Designing a minibinder against a Pseudomonas peptidoglycan binding-like domain

The target was a peptidoglycan binding-like domain-containing protein from the Pseudomonas syringae group.

Target sequence: MLATNLPSVSWFQQQLARLGWSTPQTGELDTATRQVIAAFQMHYRPARFYGEPDTQSAAILQVLNHLK

Starting binder: DAELARALEAAIASFPDGPGRPALVRLIRRAYRRYILGDESISDAELDAEFLALLREHRDRALSDPAFAGALRFAKEFMQLARRYRERRRRAAQ

The two are predicted to dock like this:
């Protein structure tokens, strides 16, 4: 088991959907999920929007969902 | 709230280096103090003025640097949501 700072794909799909960024709720990093992550990243950090989960995207999601 | 504070600092930590970053980080932290921690010595007018001044002073970077523009969008959304969050909590306590 590897230690990681990164939440699961399922977590990302859930947090994006809660914030209004609809994704499939599959637990898999499928094409549709990658597209939504990239759009989210283009909105808040456009220089690095590869559609991959990362710790900054997770932190932004946590802040916004906590407050909404 | 320790969880929100940790997430906020993590989001700030990846803001792009360069002109305007220190002012932006200070603004976000002051907004957190007002809206989340209840520091009434900081007013809405002060925070609004700080954001406008930052945009005016760093307009060229805001228009030409996508990473900086993204950080500005986060700061604006954070302040709007934090203000509404405080208002909801105040009403729920009535």
């Amino acid at each position: 088991m590897l230690a990681t700072n990164l939440p699961s794909v399922s977590w990302f799909q859930q947090q994006l959907a809660r914030l209004g960024w609809s994704t499939p709720q599959t637990g898999e990093l499928d094409t549709a999920t990658r597209q939504v992550i990239a759009a989210f990243q283009m909105h808040y950090r456009p220089a690095r929007f590869y559609g991959e989960p990362d710790t900054q995207s997770a932190a932004i999601l946590q802040v916004l969902n906590h407050l909404k | 709230d320790a969880e929100l504070a940790r997430a906020l600092e993590a989001a700030i930590a990846s803001f792009p280096d360069g002109p305007g970053r220190p002012a932006l980080v200070r603004l976000i932290r002051r907004a957190y103090r007002r809206y989340i921690l209840g520091d009434e010595s900081i007013s809405d007018a002060e925070l609004d003025a700080e954001f406008l001044a930052l945009l005016r002073e760093h307009r060229d970077r805001a228009l030409s640097d996508p990473a900086f523009a993204g950080a500005l969008r986060f700061a604006k959304e954070f302040m709007q949501l934090a203000r509404r969050y405080r208002e909801r909590r105040r009403r729920a306590a009535q």

Every structure and effect described here was computed, and none was measured.

Design 1 carried S14N+G70L. In the starting binder, our parent, S14 in helix 1 hydrogen-bonded to target Q56, while G70 in helix 4 grazed target H43 through P46. The pair was predicted to be harmful. No reliable complex emerged, perhaps because leucine needed room that glycine had left free, though either mutation could have been responsible.

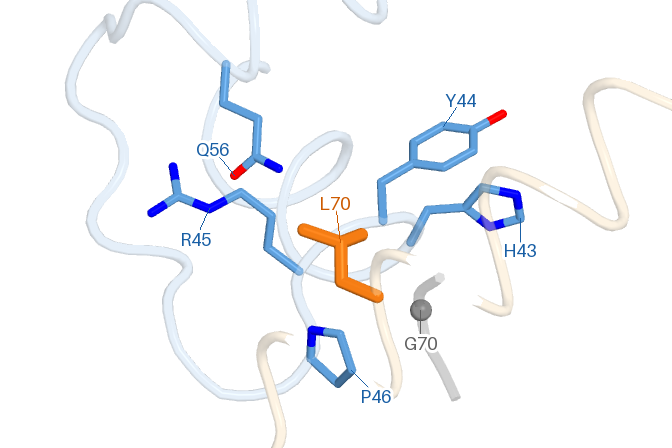
G70L is shown near target H43, Y44, R45, P46 and Q56, with the old side chain gray, the new one orange and target residues blue. In every panel, a dashed line is a polar contact in that particular model; the description keeps to bonds found in a majority of the models.

Design 2 made Y85F in helix 4, where the tyrosine lay against target H66 and L67. This was predicted to be harmless but no gain, so the parent stayed. Phenylalanine kept only the contact with target L67, suggesting that the hydroxyl mattered little.

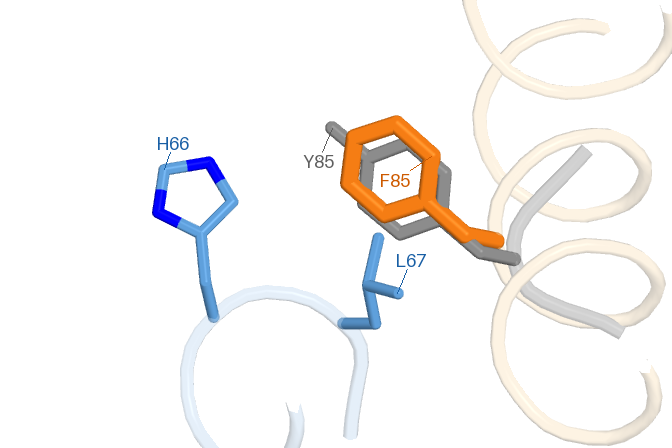
Y85F is shown with target H66 and L67.

Design 3 combined A7V+R73Q. Binder A7 rested on target Q62, and binder R73 lay against target H43 and hydrogen-bonded to its backbone. The design ranked worse, and its placement became uncertain. Glutamine may have been too short for that bond, or valine too bulky.

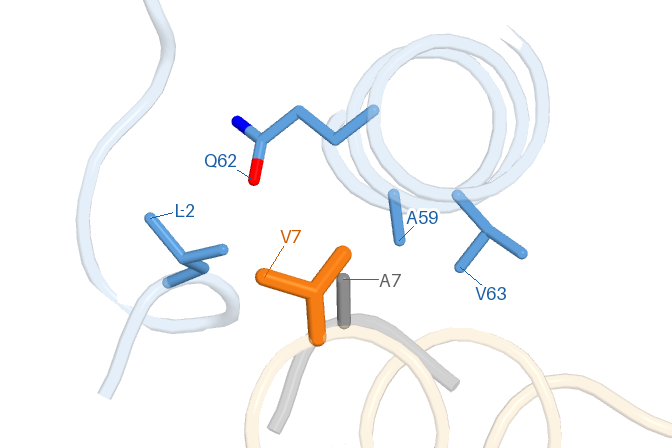
A7V is shown with target L2, A59, Q62 and V63.

Design 4 tried A11Y+R73A, changing an alanine that touched target A59 and the arginine at target H43. It was predicted to bind more weakly, with no dependable binding geometry. Alanine cannot make arginine's side-chain hydrogen bond, but crowding by tyrosine was also plausible.

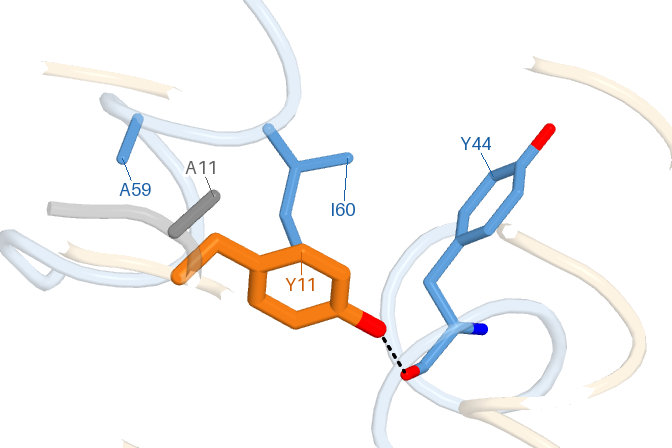
A11Y is shown with target Y44, A59 and I60.

Design 5 introduced P66F in helix 4, where the proline met target P46. The mutation was predicted to boost binding, and this became the parent. Phenylalanine still contacted target P46, and binder R73 now reached target Y44. Aromatic rings stack well on proline, which may explain the gain.

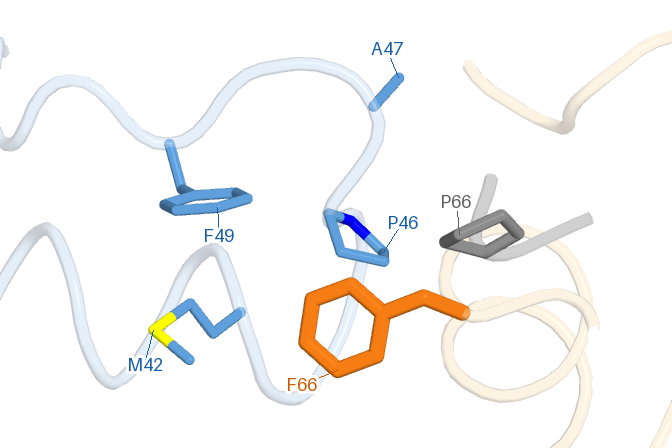
P66F is shown with target M42, P46, A47 and F49.

Design 6 made A10I in helix 1, at an alanine that only brushed target A59. It ranked far better and took over as parent. Isoleucine nestled against target T55, Q56 and A59, probably covering surface that alanine could not reach. Binder A7 also picked up target A59, while binder A11 lost target I60.

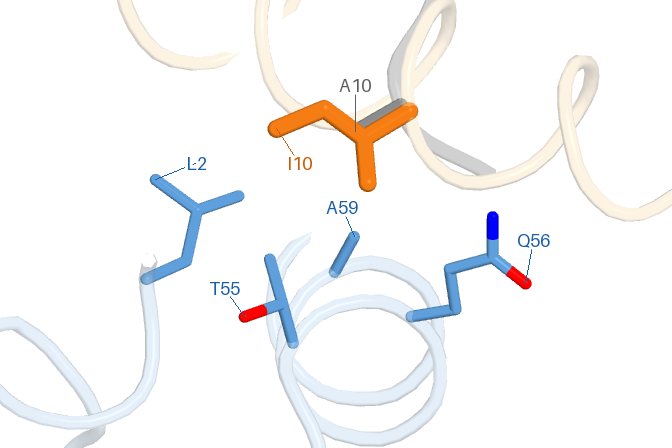
A10I is shown with target L2, T55, Q56 and A59.

Design 7 brought together I28T+A62V+F74L. Binder I28 and A62, in helices 2 and 3, had no lasting target contacts, whereas F74 in helix 4 sat among target Y44, I60, V63 and L64. The design was predicted to bind more tightly, and all three mutations were carried forward. Leucine kept those contacts except target V63, and binder E77 gained target Y44. A better hydrophobic fit was plausible, though this design alone could not assign credit.

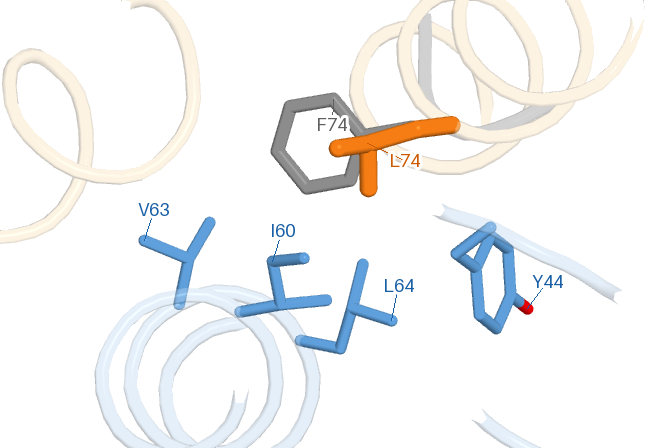
F74L is shown with target Y44, I60, V63 and L64.

Design 8 paired S14Y+R73G. In this parent, S14 touched target R45 and Q56, and R73 hydrogen-bonded to the backbone of target M42 and H43. Binding was predicted to diminish sharply, and no credible arrangement was found. Glycine removed the arginine's bonding groups and may have loosened the helix, while tyrosine may not have fitted.

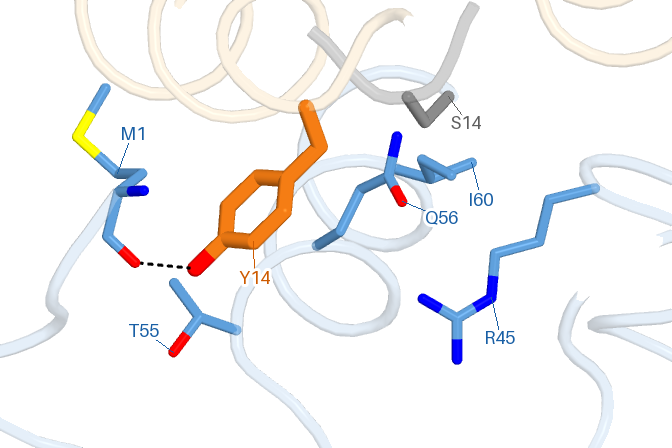
S14Y is shown with target M1, R45, T55, Q56 and I60.

Design 9 tested L74A, shortening the side chain that contacted target Y44, I60 and L64. This was predicted to be very harmful. The binder no longer docked convincingly, presumably because alanine left that hydrophobic patch unfilled.

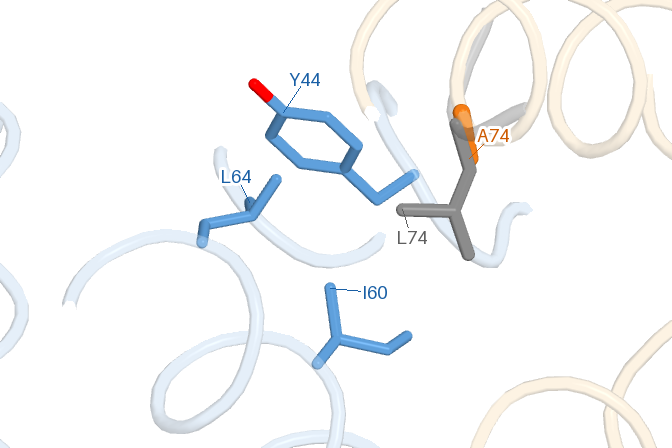
L74A is shown with target Y44, I60 and L64.

Design 10 carried S14P+G70A, changing the serine beside target R45 and Q56 and the glycine that skimmed target H43, Y44 and P46. It ranked far worse. Proline kept the serine's partners and alanine pressed on target Y44 and P46, but contacts shifted elsewhere, with binder A67 losing target A47. Proline may have distorted helix 1, or the added methyl may have displaced helix 4.

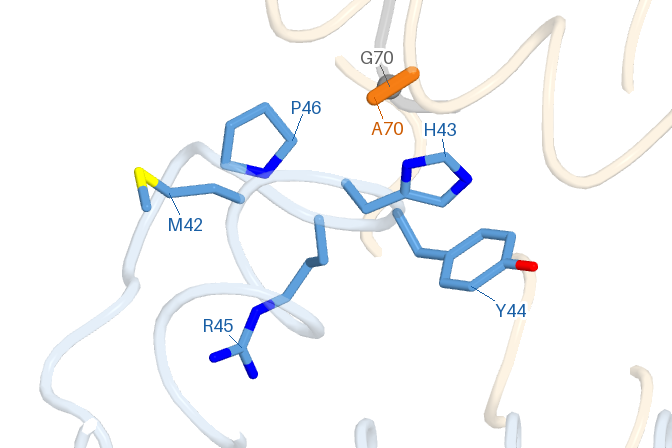
G70A is shown with target M42, H43, Y44, R45 and P46.

Design 11 combined L4A+E77Q. Binder L4 in helix 1 leaned on target V63 and H66, and binder E77 on target Y44 and L64. The design was predicted to bind much more weakly, and its position on the target was unresolved. Losing the leucine's hydrophobic bulk seemed a likely cause, but neither mutation was tested alone.

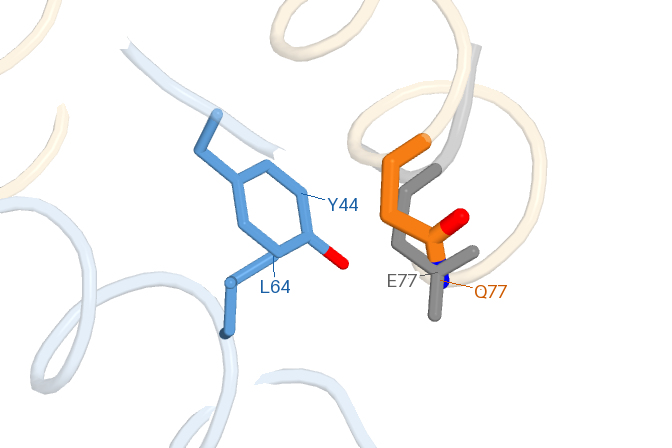
E77Q is shown with target Y44 and L64.

Design 12 tried I10L+S14I, where I10 covered target T55, Q56 and A59, and S14 met target R45 and Q56. Together they were predicted to diminish binding greatly. Leucine touched target A3 and A59 but left T55 and Q56, while the new isoleucine kept the serine's partners. Branching at position 10 may have mattered, as may size at 14.

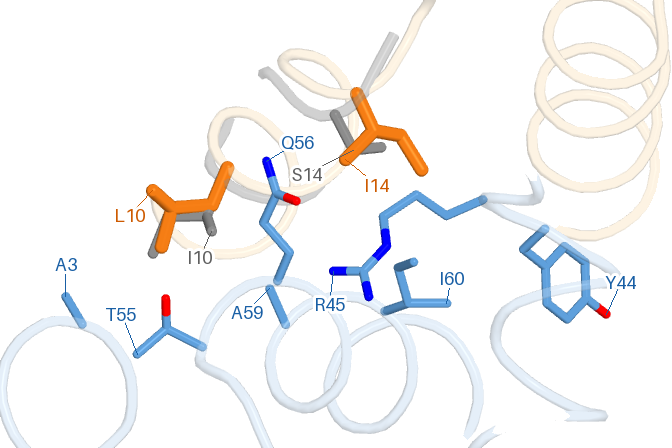
I10L+S14I is shown with target A3, Y44, R45, T55, Q56, A59 and I60.

Design 13 made L74F, restoring the original residue where leucine contacted target Y44, I60 and L64. It ranked worse than the parent. The ring regained target V63, but binder S14 lost target R45 and binder E77 lost target Y44. This isolated a preference for leucine, perhaps because the larger ring kept neighboring side chains from settling.

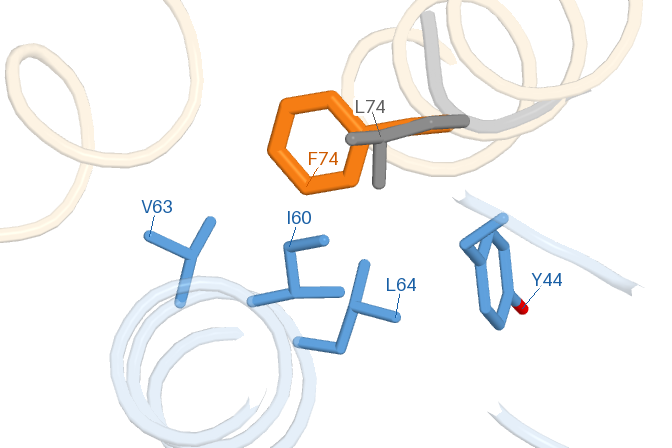
L74F is shown with target Y44, I60, V63 and L64.

Design 14 paired A67E+Y85R in helix 4. Binder A67 touched target A47, and binder Y85 touched target H66 and L67. The combination was predicted to be harmful. Glutamate reached target P46 as well as A47, and arginine retained only target L67. Both put charge against nonpolar side chains, a possible reason for the decline.

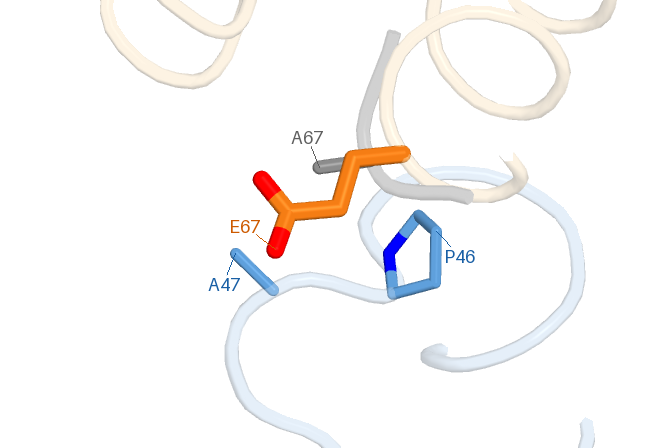
A67E is shown with target P46 and A47.

Design 15 introduced L74M at the leucine facing target Y44, I60 and L64. Weaker binding was predicted. Methionine held target Y44 and I60 but missed L64, suggesting that an unbranched chain filled the site less well.

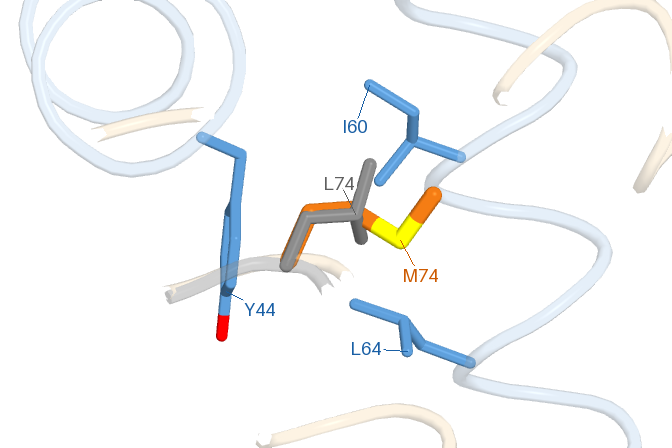
L74M is shown with target Y44, I60 and L64.

Design 16 carried L74V+E77D+L81V along helix 4. Binder L74 contacted target Y44, I60 and L64, binder E77 met target Y44 and L64, and binder L81 met target L64, L67 and K68. The design ranked worse. Aspartate hydrogen-bonded to target Y44, but all three shorter side chains withdrew from target L64, partly or wholly. That lost packing probably outweighed the new bond.

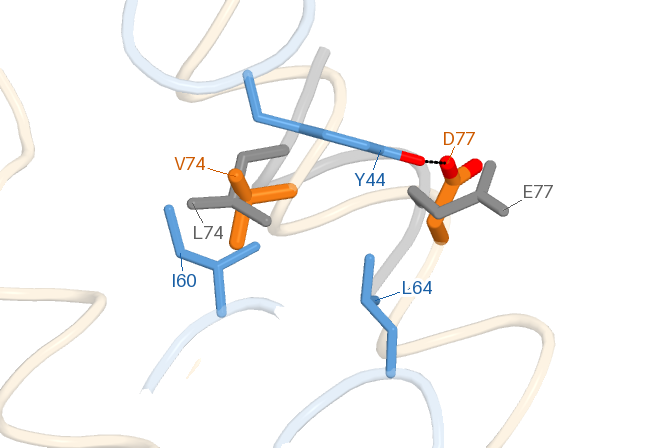
L74V+E77D is shown with target Y44, I60 and L64.

Design 17 combined E3D+E77K. Binder E3 in helix 1 hardly reached target Q62, while E77 lay across target Y44 and L64. The pair was predicted to be helpful and was kept. Both positions retained their contacts, and binder R73 gained target Y44. Lysine's long aliphatic stem may suit this surface, but the contacts did not explain the gain or separate the mutations.

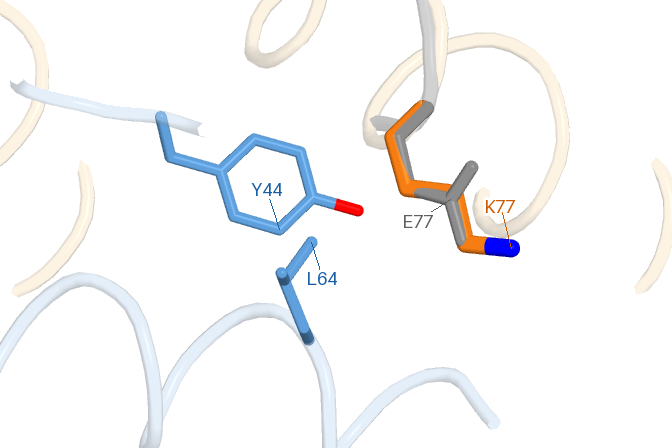
E77K is shown with target Y44 and L64.

Design 17 was the best overall. It carried E3D+A10I+I28T+A62V+P66F+F74L+E77K, ranked far better than the starting binder and had a confidently predicted interface.

Final binder: DADLARALEIAIASFPDGPGRPALVRLTRRAYRRYILGDESISDAELDAEFLALLREHRDRVLSDFAFAGALRLAKKFMQLARRYRERRRRAAQ

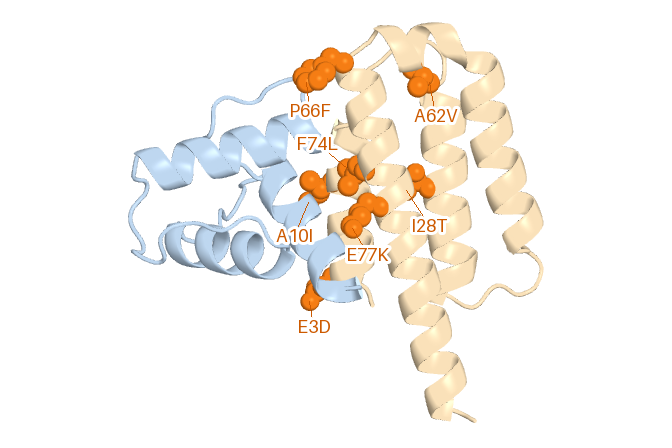
The final complex is shown with the target pale blue, the binder pale orange and side chains that differ from the start as orange spheres.

For this target, the predictions favored a largely hydrophobic face built from binder helices 1 and 4. The clearest preferences were isoleucine at 10 against target T55, Q56 and A59, phenylalanine at 66 against target P46, and leucine at 74 against target Y44, I60 and L64. At 74, alanine, methionine and phenylalanine each ranked worse.

Around these, binder L4, L8, F78 and L81 covered the target's nonpolar stretch of V63, L64 and L67, and binder position 85 accepted tyrosine or phenylalanine. Binder R73 hydrogen-bonded to the backbone of target H43, and binder R88, never varied, to that of target L67 and K68. The best design placed a long side chain, lysine, at 77.

On the weaker evidence of combined mutations, the predictions favored keeping R73 and leaving binder positions 7, 11, 14, 67 and 70 small. They argued against proline at 14, against shortening L4 or L81, and against adding charge at 67 and 85 together.